Designing a minibinder for a NUDIX hydrolase

Let's begin with a lysine, a long, positively charged side chain set between two valines on a loop of our target. The target is a NUDIX family hydrolase from Halobacteriales, or possibly one domain of it, and the site takes in that loop and a nearby helix. Every structure we discuss, and every verdict on binding, comes from computation rather than measurement.

Here is the target: MALGLPHRNDEIFVARLYDTDNDERFYRPIGGGIEFGEYSPAAIVREFDEELDISVKVGDYLGSIENVFSFAGTAGHEVIFIYEIEPTDDLWSVAQLEGHDDGDVTFTGEWKSLSEFDHEDDPLYPDGLLRLIREDTKHVVPRC

And here is our starting binder, 93 residues long: MSIKEEMKEYRDEMMEYLRKLAEENPDMSDEELAEEMVKYYDAGKAYFEENYDFSEEDEKAFLKYLVNGFFMLFYPRGADDEEVDEFLERLKQ

Structure prediction before any mutation:
């Protein structure tokens, strides 16, 4: 999986998503699965185009996060590559955008202050992302 | 279907064509591939002018869609606005 992280001042751009199985709102950067034969930056460019209908340039590599999870009763394990997104007017000039996920599901992409994620009411995924952003580290293994 | 949705489908078709063309012809230059994109643009413009009220703004959006598709296909990190503008200037004959 690869995620693109637009960052301005103390804010990051994230998707506001909803987990219908657990009736919970959560936040995550724009991105998705890396296709066979696809580089991680290319996956990020593709996902921004598919979900937000915007073109981006991928910037510096921030690092990676390991993610061990259970979804719909199926165990999963992934490595998530995180990259910065270079500034662009299409994204830096707005407070929010409407996005489209697979199956015509809509979501709101929005700029949120990093401090808003210090509270349990606004979960940011993947776990360890705040640590990756705030600390001088390139690889995170979160502890649940 | 909206004109914007049809433009995106047209771009996806062009991208699949150019992907195969590059795969089958590894010695084709970026300029030769860009010429094929321009042929797609000209044909698509004619189609949209015939089937829609195709404004100057729609034409600019359509060209941008195709150029962005070209960069997504051949430039793994994408392109910024300056790189797109330089590309558009080089397409002028």
């Amino acid at each position: 999986m690869a995620l693109g992280l637009p960052h301005r001042n103390d804010e990051i751009f994230v998707a506001r998503l909803y987990d219908t199985d657990n009736d919970e709102r959560f936040y995550r950067p724009i991105g998705g699965g890396i296709e066979f034969g696809e580089y991680s930056p290319a996956a990020i460019v593709r996902e921004f185009d598919e979900e937000l209908d915007i073109s981006v340039k991928v910037g510096d590599y921030l690092g990676s996060i390991e993610n061990v999870f259970s979804f719909a009763g199926t165990a999963g394990h992934e490595v998530i590559f995180i990259y910065e997104i270079e500034p662009t007017d299409d994204l830096w000039s707005v407070a929010q955008l409407e996005g489209h996920d697979d199956g015509d599901v809509t979501f709101t992409g929005e700029w949120k202050s990093l401090s808003e994620f210090d509270h349990e009411d606004d979960p940011l995924y993947p776990d360890g992302l705040l640590r990756l952003i705030r600390e001088d580290t390139k690889h995170v293994v979160p502890r649940c | 279907m909206s004109i914007k949705e049809e433009m995106k489908e047209y771009r996806d078709e062009m991208m699949e064509y150019l992907r195969k063309l590059a795969e089958e012809n590894p010695d084709m230059s970026d300029e030769e591939l860009a010429e094929e994109m321009v042929k797609y643009y000209d044909a698509g413009k004619a189609y949209f002018e015939e089937n829609y009220d195709f404004s100057e703004e729609d034409e600019k959006a359509f060209l941008k869609y195709l150029v962005n598709g070209f960069f997504m296909l051949f430039y793994p990190r994408g392109a910024d606005d300056e790189e797109v503008d330089e590309f558009l200037e080089r397409l002028k004959q």

That lysine is the target's K57. Each candidate carries edits to the binder and is compared with the parent sequence, meaning the best design so far.

We start with P76->Y, which is thought to leave this binder far less able to bind the target. The parent's proline rests against target Y39 and shares a backbone hydrogen bond with A42. With tyrosine, no reliable complex emerges, perhaps because the binder's loop needs proline's compact, rigid ring.

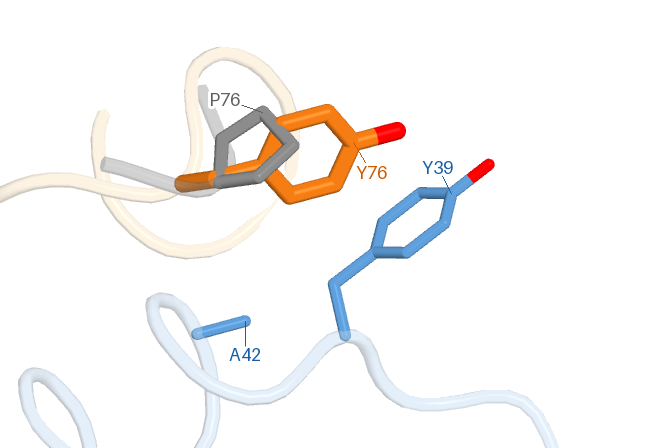
P76->Y is overlaid on the parent's pose near target Y39 and A42, with the old side chain gray, the new one orange and target residues blue. These views use one predicted model apiece and draw its polar contacts as dashes; the text follows the consensus of the predictions, so the two can differ.

Next come K8->E and R77->Q. Versus the parent sequence, this candidate is probably much the weaker binder. K8 only grazes target D49 and E50, while R77 lies against P41 and hydrogen-bonds to the backbone of V58 and G59. The candidate finds no convincing placement. A glutamate beside two acids could be repelled, but we cannot separate the edits.

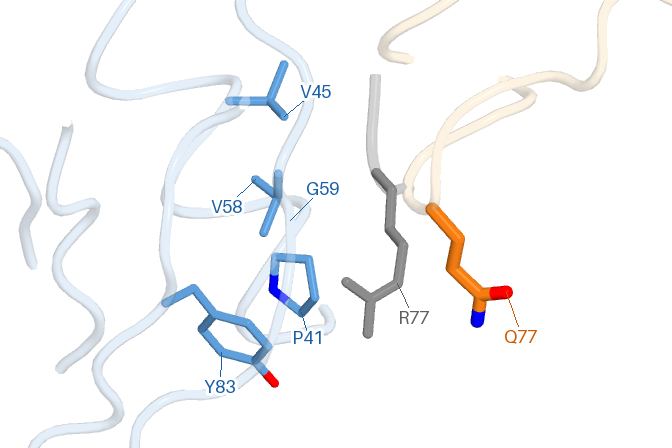
R77->Q is overlaid on the parent's pose near target P41, V58 and G59.

E83->F is a large predicted loss for binding. The binder's glutamate forms a salt bridge with target K57. Phenylalanine has no charge to offer the lysine, which may be why the docking becomes uncertain.

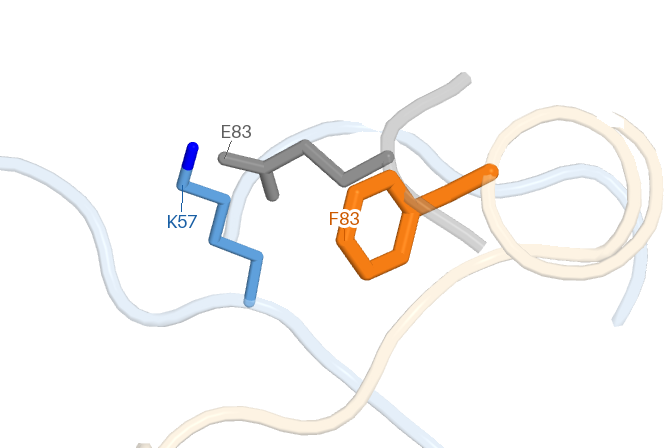
E83->F is overlaid on the parent's pose beside target K57.

A79->R is expected to leave the binder much less able to bind. The alanine just brushes target V56 and K57, and with arginine the complex cannot be placed with confidence. A long, positive side chain plausibly crowds this spot or repels the lysine.

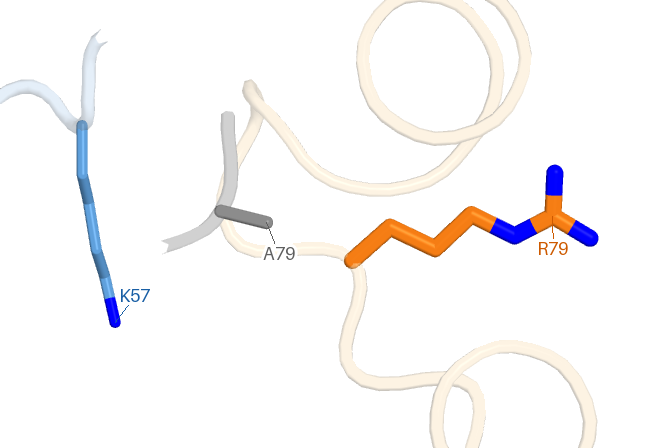
A79->R is overlaid on the parent's pose beside target K57.

Now take R77->Y, which probably makes a stronger binder than the parent. Tyrosine gives up arginine's hydrogen bond to target G59, keeps the contact with P41 and the backbone bond to V58, and now also nestles against V58. An aromatic ring seems well suited to this nonpolar patch. This candidate becomes the parent sequence.

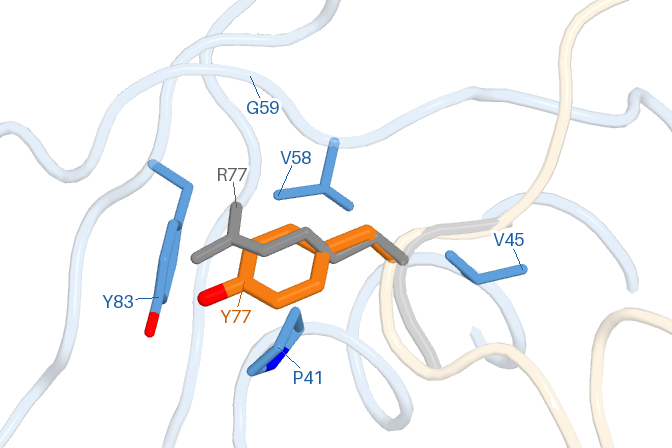
R77->Y is shown with target P41, V58 and G59.

G78->W is computed to be a large loss for binding. The glycine makes only glancing contact with target V45, V56 and K57, and tryptophan yields no dependable arrangement. There may be no room for its rings, or the loop may need glycine's flexibility.

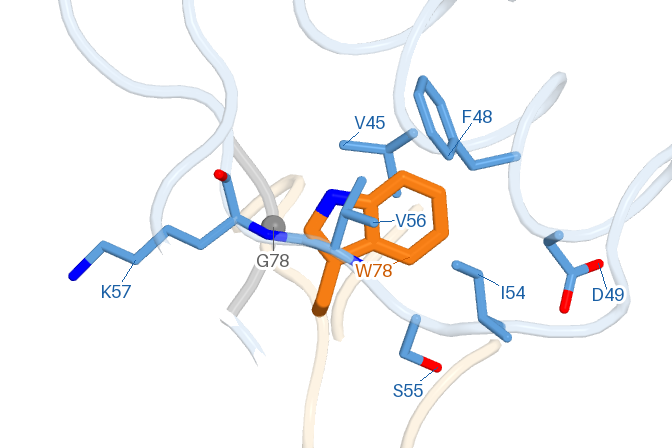
G78->W is overlaid on the parent's pose near target V45, V56 and K57.

M72->R is thought to leave the binder far less able to engage the target. Methionine leans on V45 and D49 of the target's helix. Arginine might look like a partner for that aspartate, yet the binding mode becomes doubtful. I suspect the valine needs a nonpolar neighbor.

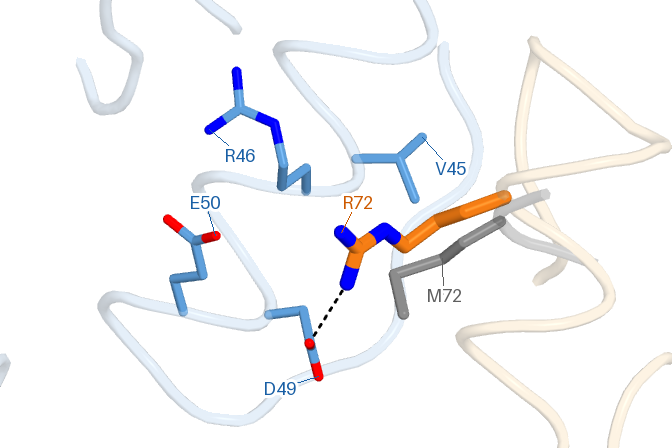
M72->R is shown with target V45, R46, D49 and E50.

With Y77->Q, we probably have a weaker binder than the parent. Glutamine retains the contact with target P41 and the backbone bond to V58, but no longer packs against that valine. A new salt bridge from binder K4 to target D53 apparently does not compensate. Since glutamine still allows a defined complex here, K8->E may have contributed to the earlier pair's larger drop, though the parents differ.

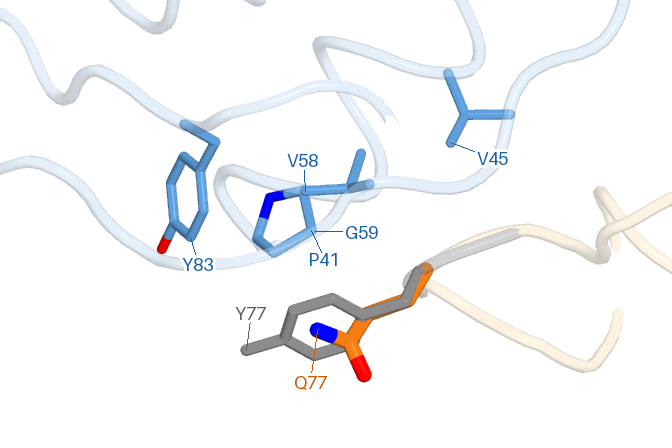
Y77->Q is shown with target P41, V58 and G59.

Y65->R is a predicted gain for binding. The tyrosine, hydrogen-bonded to target D53 in the starting design, hardly reaches it in the current parent. Arginine makes a salt bridge there, and that charge pairing is the likely benefit. Elsewhere, binder K4 also pairs with D53 and binder N68 settles against target S55, while binder E83 loses its packing against K57. We carry this edit forward.

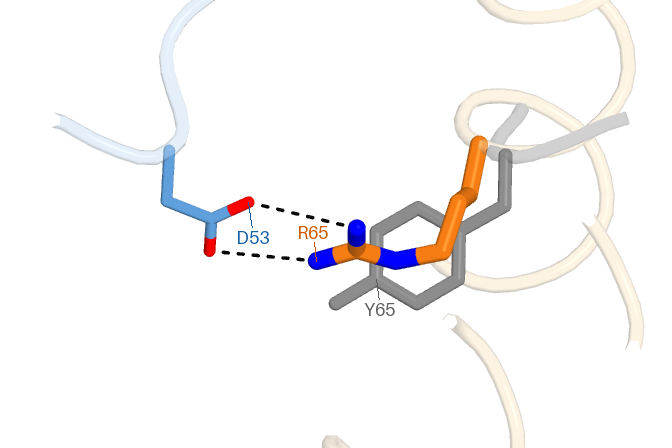
Y65->R is shown with target D53.

R11->Y and E83->K together are expected to leave the binder much less able to bind. In the parent, R11 forms a salt bridge with target D49, and E83 with target K57. The edits remove both pairings and put a positive charge by the lysine. No trustworthy complex results, and either edit could be responsible.

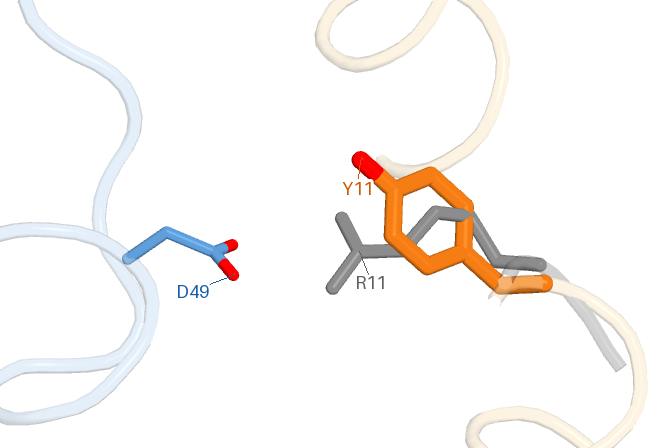
R11->Y is overlaid on the parent's pose beside target D49.

Now consider A79->S with E83->D. Versus the parent sequence, this is probably the stronger binder. Where alanine made only light contact, serine's backbone hydrogen-bonds to the backbone of target V56 and K57. The shorter aspartate keeps the salt bridge to K57 and also packs against it. Binder K4 loses its bridge to D53, and binder D80 loses its bridge to K57 but also escapes the like charge of target E86. The two loops may fit more snugly, though neither edit can take the credit alone. Both enter the parent sequence.

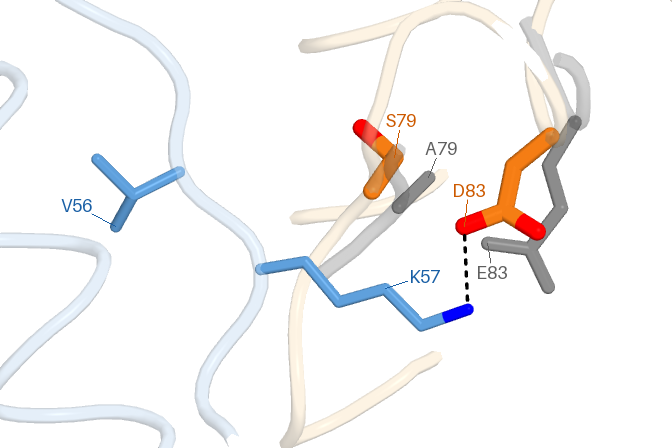
A79->S and E83->D are shown with target V56 and K57.

M72->G with Y77->G is a large modelled loss for binding. Gone are the side chains covering target V45 and D49 on the helix, and P41 and V58 nearby, and the complex is no longer well defined. Lost packing could explain this, as could a floppier backbone.

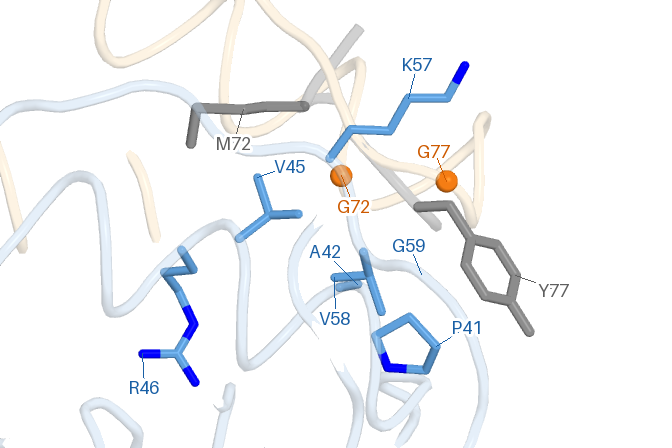
M72->G and Y77->G are shown with target P41, V45 and V58.

K64->H with S79->L is thought to leave the binder far less able to bind. K64 only skims target D90, whereas S79 makes those backbone bonds to V56 and K57. The candidate has no credible docking. Leucine, like arginine before it, may be too bulky at 79, but we cannot rule out the histidine.

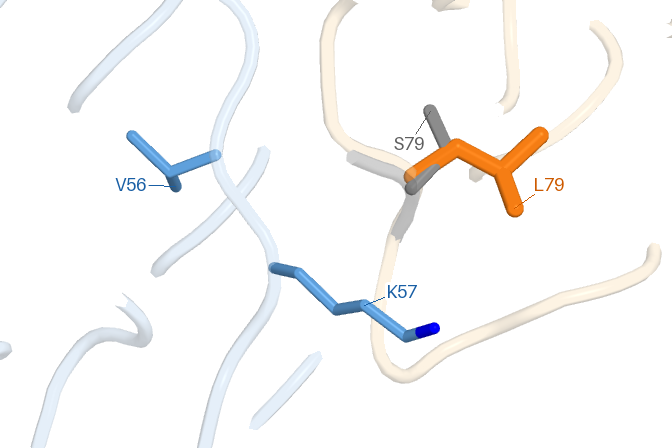
S79->L is shown with target V56 and K57.

With R11->A, the candidate is probably a much weaker binder than the parent. Alanine cannot supply the salt bridge to target D49, and the placement becomes unreliable. Because this edit comes alone, it suggests that the arginine matters in its own right.

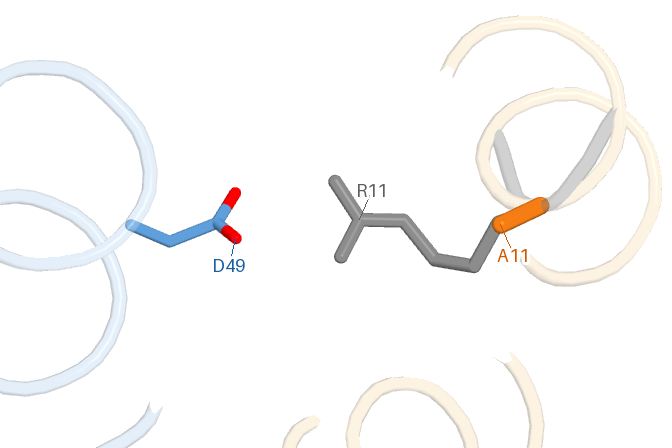
R11->A is overlaid on the parent's pose beside target D49.

D80->E is a large computed loss for binding. The aspartate sits against target K57, and glutamate offers the same charge with just one more methylene. Still, no secure complex emerges. The contacts do not explain so steep a drop.

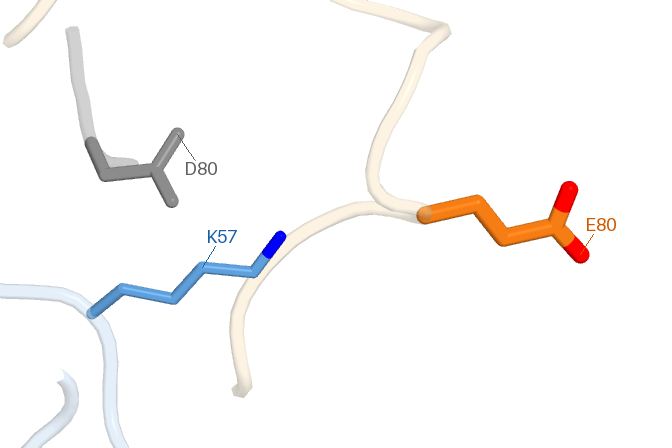
D80->E is overlaid on the parent's pose beside target K57.

R65->N with M72->N is expected to leave the binder far less able to bind. The parent's arginine pairs with target D53, and its methionine covers V45 and D49. Short, neutral, polar asparagine seems a poor substitute in either role. The binding mode is left unresolved, and we cannot apportion the effect.

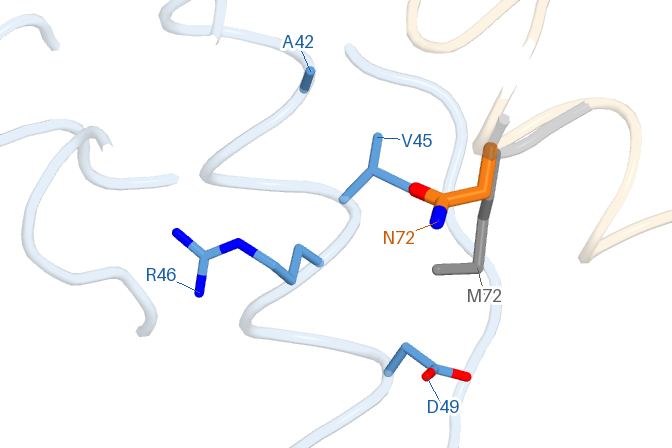
M72->N is overlaid on the parent's pose near target V45 and D49.

So our best design carries Y65->R, R77->Y, A79->S and E83->D. It is predicted to bind far better than the start, and its interface is modelled with confidence.

Here is its sequence: MSIKEEMKEYRDEMMEYLRKLAEENPDMSDEELAEEMVKYYDAGKAYFEENYDFSEEDEKAFLKRLVNGFFMLFYPYGSDDEDVDEFLERLKQ

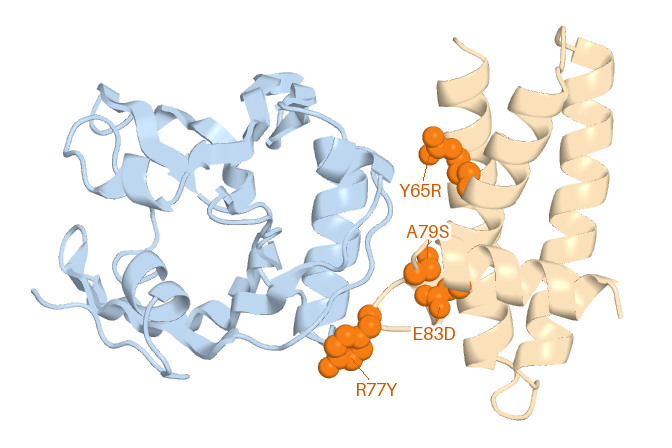
The final complex shows the target in pale blue, the binder in pale orange and the side chains that differ from the start as orange spheres.

What does this target want from a binder? The predictions favor complementary charges around a nonpolar center. Binder R11 meets target D49, and R65 meets D53. In the final model, binder K8 joins them, pairing with D53 and hydrogen-bonding to the backbone of D49, while binder N68 hydrogen-bonds to target S55. Target K57 is best met by an acid at binder position 83, with aspartate retained at 80.

In the center, the predictions favor methionine at binder position 72 against target V45, proline at 76 against Y39, and tyrosine at 77 against P41 and V58. They favor small residues at 78 and 79, where the binder's backbone runs close to the target's loop. And they argue against adding bulk there, making 72 polar, lengthening the acid at 80, or removing the charges that face target D49 and K57.